The target, a Zn-ribbon domain-containing OB-fold protein from Burkholderiaceae: MFVPREEGVALLTSCCDACGQVFFPRRQQCLKCGGATRDTEVGPAGRLFSFSTVHMPTVHFKPPYSVGLIELDDGLRIFSPISREEGQAFAVGMPMHARPRVLWTDESGEVDGFEFVPA

The starting minibinder: QARLEAAVFRDGTVRVYLRRPDGSIRRIDVPVDDDADDSAGIILFYIAEDRFAFVIVDTGNAYEYDNGRVVPLSDSYRLFFGQ

Predicted complex (target, then binder):
Amino acid sequence: MFVPREEGVALLTSCCDACGQVFFPRRQQCLKCGGATRDTEVGPAGRLFSFSTVHMPTVHFKPPYSVGLIELDDGLRIFSPISREEGQAFAVGMPMHARPRVLWTDESGEVDGFEFVPA
Amino acid sequence: QARLEAAVFRDGTVRVYLRRPDGSIRRIDVPVDDDADDSAGIILFYIAEDRFAFVIVDTGNAYEYDNGRVVPLSDSYRLFFGQ
């Protein structure tokens, strides 16, 4: 799904050979045209397209937590956890950067993922 | 600033309430082909007065509404939050 790089997290995507549609996570066939896809990567740089504070619990996340709609260079928009340091504020349009994050711990151990943070 | 308020999923329709800065409320009904229960939670993302995104928490499916058009977004929410 993603790989750590020295410069941050690369998201593992697919791009349709025929129409250029980009998918995350990867797919072998394009949902738009049915054609074959090739392996691509995007990130770690992105832009905060929109964000929300969630007050609703999920199985692994206690409220409140922040989520963002992140736009990447290929026009791909994804949902991601987002976080910030004290003194930082989220703003629409700000540069964001993907980094590794332990999402939760369960019986199988730590579950690795990623988050976007202010760049 | 405009902001999105409560959304209710009912019979394949997400109902979005937009509160404008003047206090007026606009209702937007968004039909989606989704299998969620009518009690499903909705996460809303404001983009503009006629453009927003939402996630139906039960299914993890995400959509963007743009001036009457509804398109699916990537499945990335499900990877983090949709269990």

Binder residues 43 to 47 form a strand that runs alongside target residues 49 to 54. The binder's sheet covers target Phe79, and its helix reaches toward target Phe61, Pro81 and Phe114. Every structure and binding outcome here is computed, not measured. All mutations are in the binder, and each variant is compared with the parent sequence, the best design so far.

Problem: Phe45 rests on target Ser50 to Ser52, Val67, Gly68 and Phe79, while Ser74 hydrogen-bonds to target Arg77's backbone. Is predicted binding weaker or stronger with phenylalanine 45 to methionine and serine 74 to glutamate?

Solution: Much weaker, with no reliable model of the complex. Losing either the ring or the hydrogen bond could be responsible.

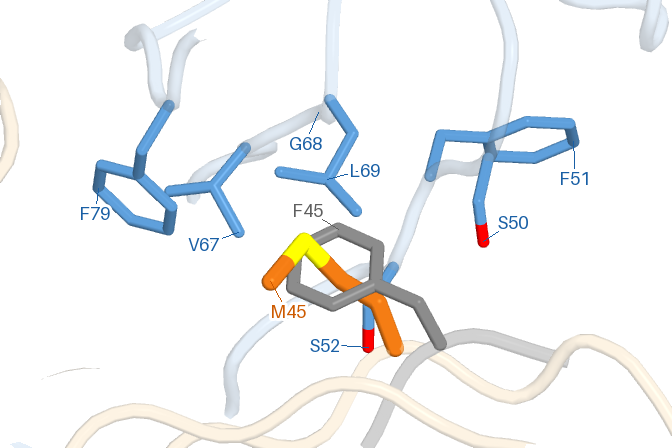
Phenylalanine 45 (gray) to methionine (orange), with target residues in blue, including Phe51, Val67 and Phe79. Each close-up shows one of several predicted models, with close polar atoms joined by dashes; the text follows the consensus of the predictions, so the two can differ.

Problem: Phe54 makes no lasting target contact. Is phenylalanine 54 to methionine a predicted gain-of-binding variant?

Solution: No, it loses binding. Met54 only grazes target Phe79; perhaps the ring supports the binder's own fold.

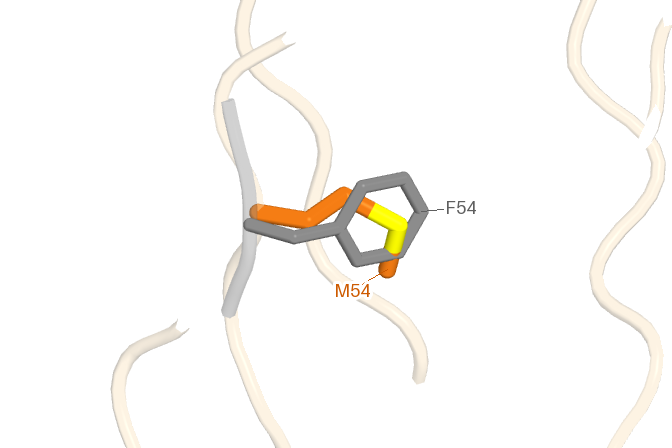
Phenylalanine 54 to methionine, with no target residue close enough to draw.

Problem: Tyr46 hydrogen-bonds through its backbone to target Ser50, and Ser74 bonds to target Arg77. Do tyrosine 46 to phenylalanine and serine 74 to isoleucine worsen predicted binding?

Solution: Yes. Phe46 keeps its bond, but Ile74 trades one for packing against target Leu31. Despite new helix contacts, binder Ser76 loses its bond to target Phe79, suggesting a less securely seated helix.

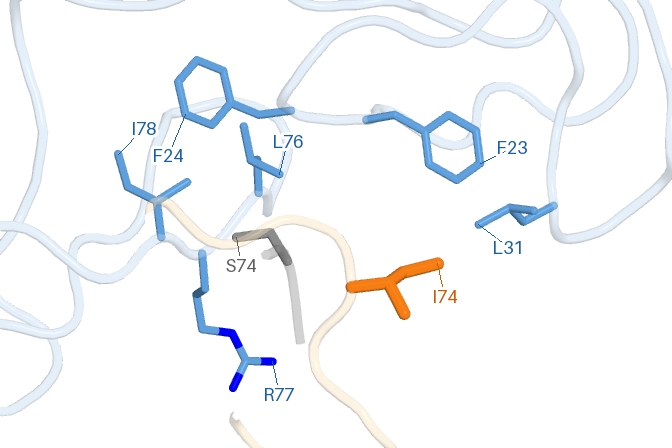
Serine 74 to isoleucine, near target Phe24, Leu31 and Arg77.

Problem: Binder Asn61 has no consistent target contact. Suppose we change asparagine 61 to aspartate. What happens to predicted binding?

Solution: It weakens. Asp61 also stays clear of the target, while binder Phe81 slips off target Pro81, so the effect may be indirect.

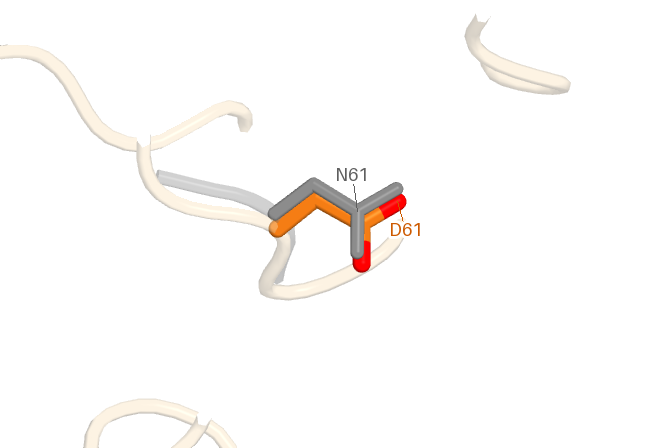
Asparagine 61 to aspartate, with no target residue in range.

Problem: Tyr46 meets target Ser50 through its backbone. Is predicted binding better after tyrosine 46 to histidine, or not?

Solution: It's worse. The backbone bond survives, so the contacts offer no explanation.

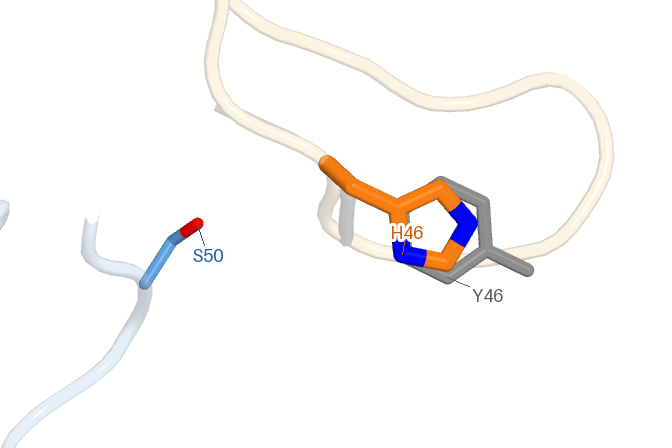
Tyrosine 46 to histidine, beside target Ser50.

Problem: Phe45 and Tyr77 of the binder both lean on target Phe79. Is predicted binding weaker or stronger with phenylalanine 45 to tyrosine and tyrosine 77 to threonine?

Solution: Far weaker, and the binder finds no dependable placement. Burying a hydroxyl at 45 or removing the ring at 77 could each be costly.

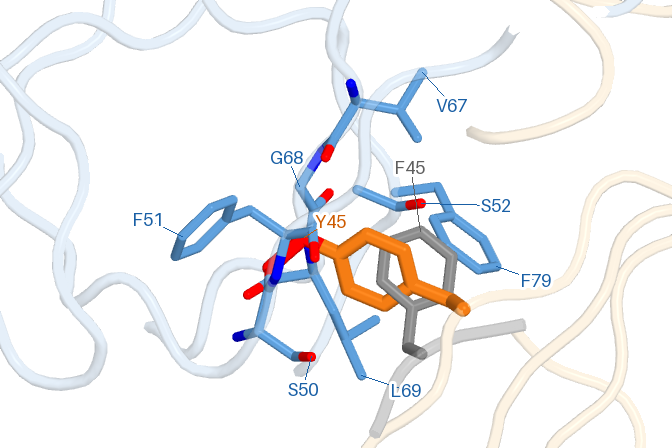
Phenylalanine 45 to tyrosine, among target Phe51, Val67 and Phe79.

Problem: Val57 touches target Met56, and Ser74 bonds to target Arg77's backbone. Should valine 57 to alanine with serine 74 to asparagine be expected to gain binding?

Solution: Yes, and this variant becomes the parent sequence. Both contacts persist, while binder Ile43 adds packing on target Met56 and binder Ser76 on target Ile78 and Phe79. The fit seems closer, though neither mutation can be credited alone.

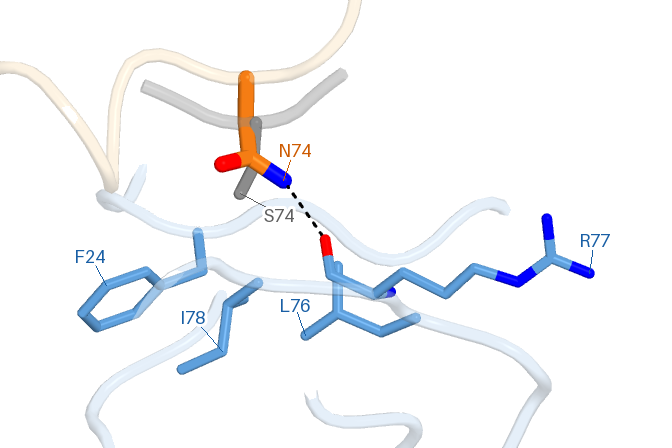
Serine 74 to asparagine, near target Leu76, Arg77 and Ile78.

Problem: Phe80 nestles among target Ser80, Pro81, Leu103 and Phe114. Is predicted binding worse after phenylalanine 80 to tyrosine?

Solution: Yes, far worse, with no credible complex. This largely hydrophobic pocket probably lacks room or a partner for the hydroxyl.

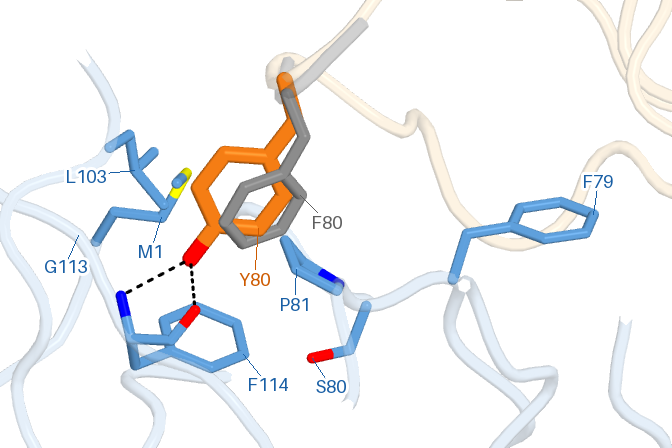
Phenylalanine 80 to tyrosine, among target Pro81, Leu103 and Phe114.

Problem: Ala53 brushes target Leu69 and Phe79, and Asp75 brushes target Pro25. What would alanine 53 to isoleucine and aspartate 75 to glutamate do to predicted binding?

Solution: Weaken it sharply. Ile53 packs against target Leu69 and Glu75 forms a salt bridge with target Arg27, but the binder shifts, pulling its Val55, Ala62 and Leu73 off target Phe79. That loss probably outweighs the gains.

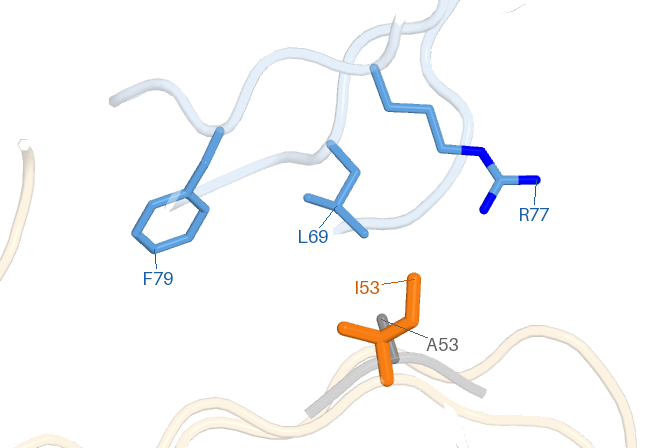
Alanine 53 to isoleucine, near target Leu69, Arg77 and Phe79.

Problem: Phe45 covers target Val67 and Phe79, and Phe80 sits against target Leu103 and Phe114. Is predicted binding better after phenylalanine 45 to tyrosine and phenylalanine 80 to leucine?

Solution: It's much worse, and the model cannot settle on an arrangement. Tyr45 is again a suspect, though leucine may also underfill its pocket.

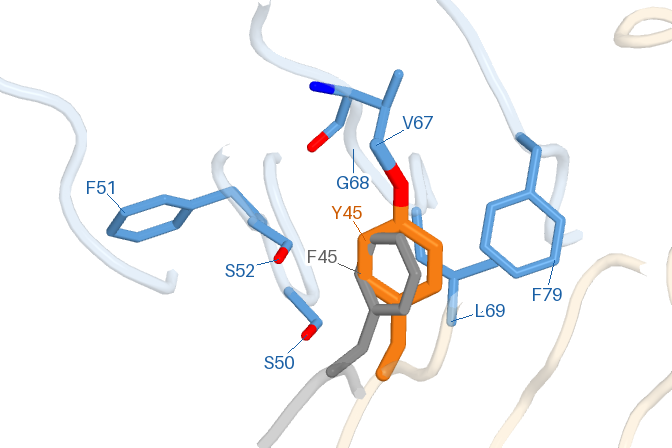
Phenylalanine 45 to tyrosine, facing target Ser50, Val67 and Phe79.

Problem: Binder Tyr77 lies against target Val67 and Phe79. Is predicted binding weaker or stronger with tyrosine 77 to phenylalanine?

Solution: Stronger, and the mutation joins the parent sequence. Phe77 keeps the same partners, probably without the cost of drawing a hydroxyl out of water onto a greasy surface.

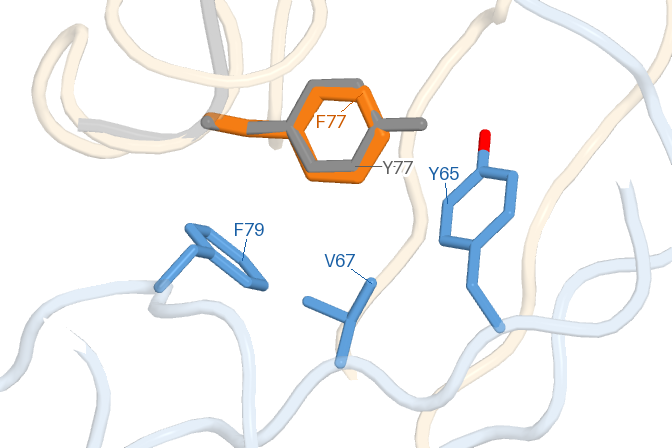
Tyrosine 77 to phenylalanine, beside target Tyr65, Val67 and Phe79.

Problem: Leu44 bonds through its backbone to target Ser52, and Phe81 contacts target Phe61, Tyr65, Val67, Ser80 and Pro81. Is leucine 44 to aspartate with phenylalanine 81 to methionine a predicted gain?

Solution: No, it is about neutral, so the parent sequence stays. Asp44 keeps the bond, and Met81 touches target Thr58, Phe61 and Tyr65. Binder Phe80 leaves target Leu103 and Phe114 for Phe61, Val67 and Phe79, possibly compensating.

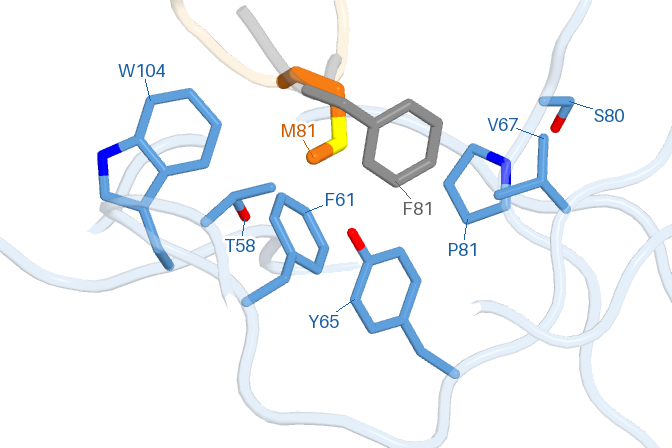
Phenylalanine 81 to methionine, near target Thr58, Phe61 and Tyr65.

Problem: Phe45 and Phe81 both press on target Val67. Do phenylalanine 45 to tyrosine and phenylalanine 81 to isoleucine worsen predicted binding?

Solution: Yes, greatly, leaving no trustworthy complex. Tyr45 recurs in these collapses, though always with another mutation, and branched Ile81 may also fit poorly.

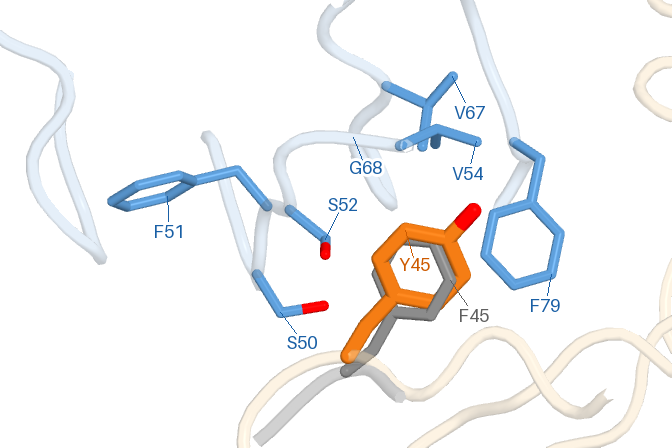
Phenylalanine 45 to tyrosine, near target Ser52, Val54 and Phe79.

Problem: Leu44 contributes a backbone bond to target Ser52. Suppose we introduce leucine 44 to serine. What happens to predicted binding?

Solution: It weakens, although the bond remains. The contacts don't say why, especially as the variant carrying Asp44 holds level.

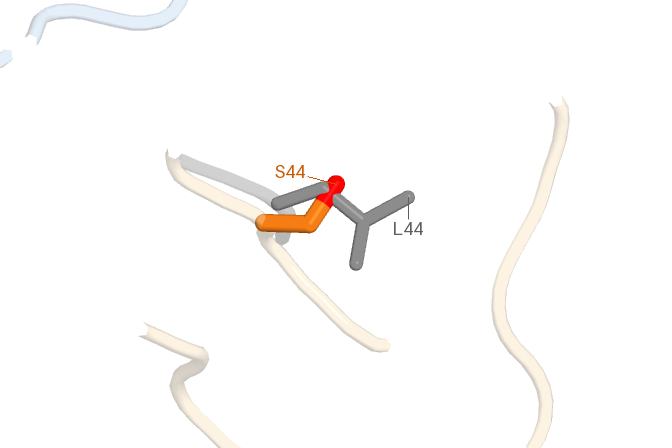
Leucine 44 to serine, with no target residue near enough to show.

Problem: Gln1 has no regular target partner, and Asn74 bonds to target Arg77's backbone. Is predicted binding better after glutamine 1 to arginine and asparagine 74 to aspartate?

Solution: It's far worse. Arg1 stays clear, Asp74 loses the bond, and binder Ser76 leaves target Phe24. Position 74 may need a hydrogen-bond donor, which aspartate's side chain lacks.

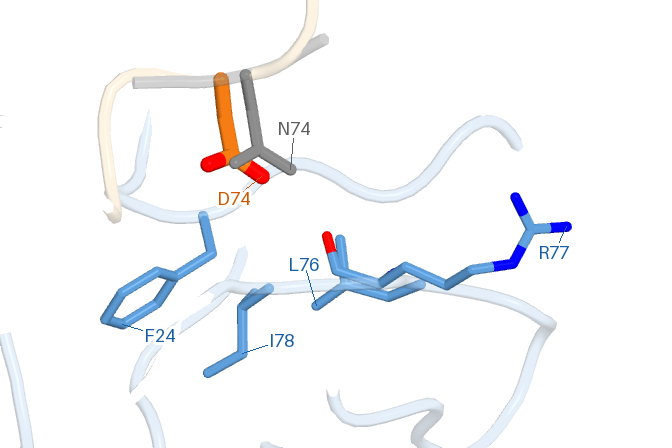
Asparagine 74 to aspartate, near target Phe24, Arg77 and Ile78.

Problem: Phe81 sits among target Phe61, Tyr65, Val67 and Pro81. Is predicted binding weaker or stronger with phenylalanine 81 to tyrosine?

Solution: Much weaker, with no convincing bound structure. A site that can accommodate flexible methionine apparently resists a longer, polar-tipped ring.

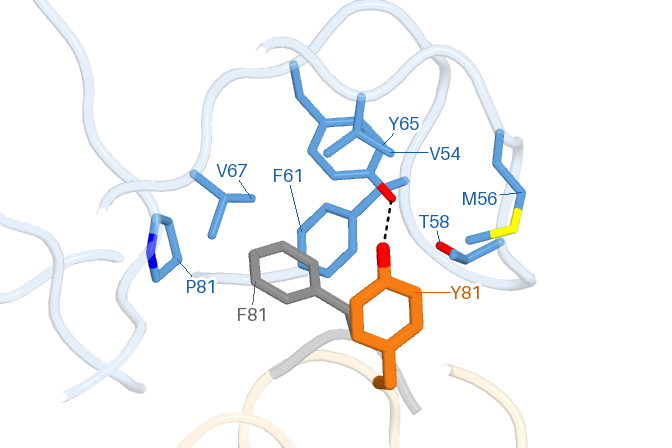
Phenylalanine 81 to tyrosine, among target Phe61, Tyr65 and Pro81.

Problem: Ile43 packs against target Val54 and Met56, and Asn74 bonds to target Arg77. Should isoleucine 43 to glutamate with asparagine 74 to methionine be expected to gain binding?

Solution: No, it loses heavily, and the placement becomes uncertain. Either a charge on a hydrophobic patch or the missing donor could explain it.

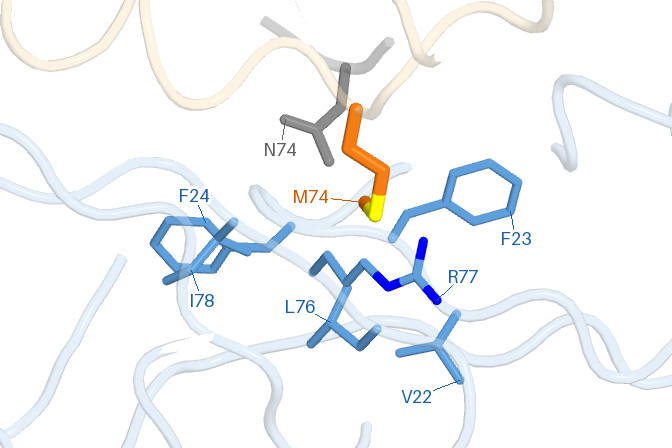
Asparagine 74 to methionine, near target Phe24, Leu76 and Arg77.

Problem: Neither Val71 nor Gly82 steadily touches the target. Is predicted binding worse after valine 71 to arginine and glycine 82 to valine?

Solution: No, it's better, and both are kept. Arg71 lies near the like-charged target Arg77, and Val82 skims target Val59. Binder Phe81 gains packing on target Thr58 and a backbone hydrogen bond with Val59. A better-anchored helix end may be the reason, though the mutations are not tested separately.

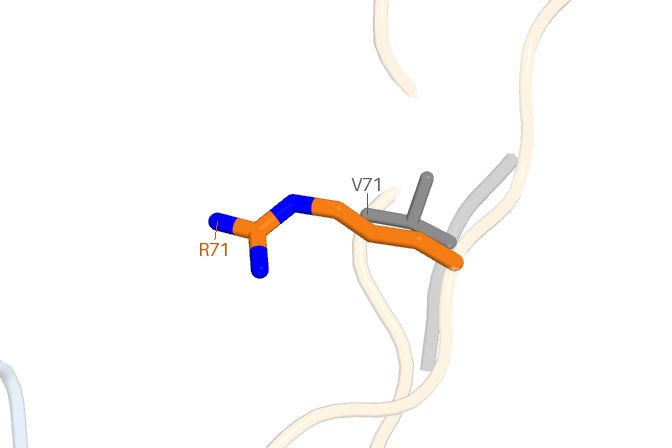
Valine 71 to arginine, with no target residue close enough to appear.

The best design carries Ala57, Arg71, Asn74, Phe77 and Val82. Its modelled interface is confident, and it is predicted to bind far better than the starting minibinder.

The final sequence: QARLEAAVFRDGTVRVYLRRPDGSIRRIDVPVDDDADDSAGIILFYIAEDRFAFVIADTGNAYEYDNGRVRPLNDSFRLFFVQ

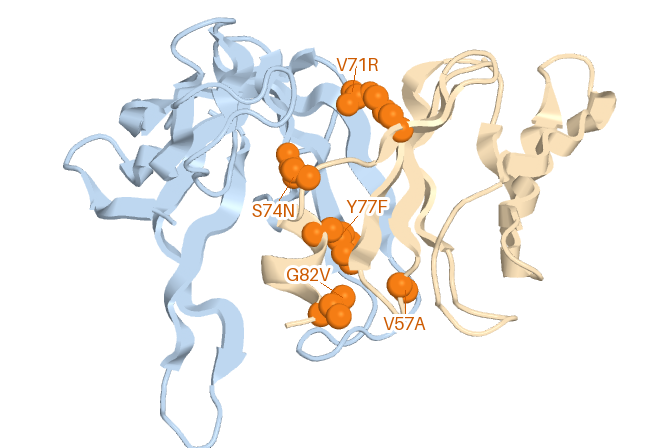
The final complex, with the target pale blue, the binder pale orange and the changed side chains as orange spheres.

For this target, the predictions favor a strand whose residues 44 and 46 bond through their backbones to target Ser52 and Ser50, with hydrophobic Ile43 and Phe45 packing alongside. They favor covering target Phe79 with binder Phe45, Val55, Ala62, Leu73 and Phe77, and keeping a small, neutral hydrogen-bond donor at 74 for target Arg77's backbone. On the helix, binder Ser76 bonds to target Phe79's backbone, Phe80 suits the pocket by target Leu103 and Phe114, and Phe81 suits the one by target Phe61 and Tyr65.

The predictions disfavor tyrosine in place of phenylalanine at 77, 80, 81 and probably 45, as well as new contacts bought by uncovering target Phe79. Binder positions 44, 46, 54 and 61 also call for care, since side chains that hardly meet the target can still affect computed binding.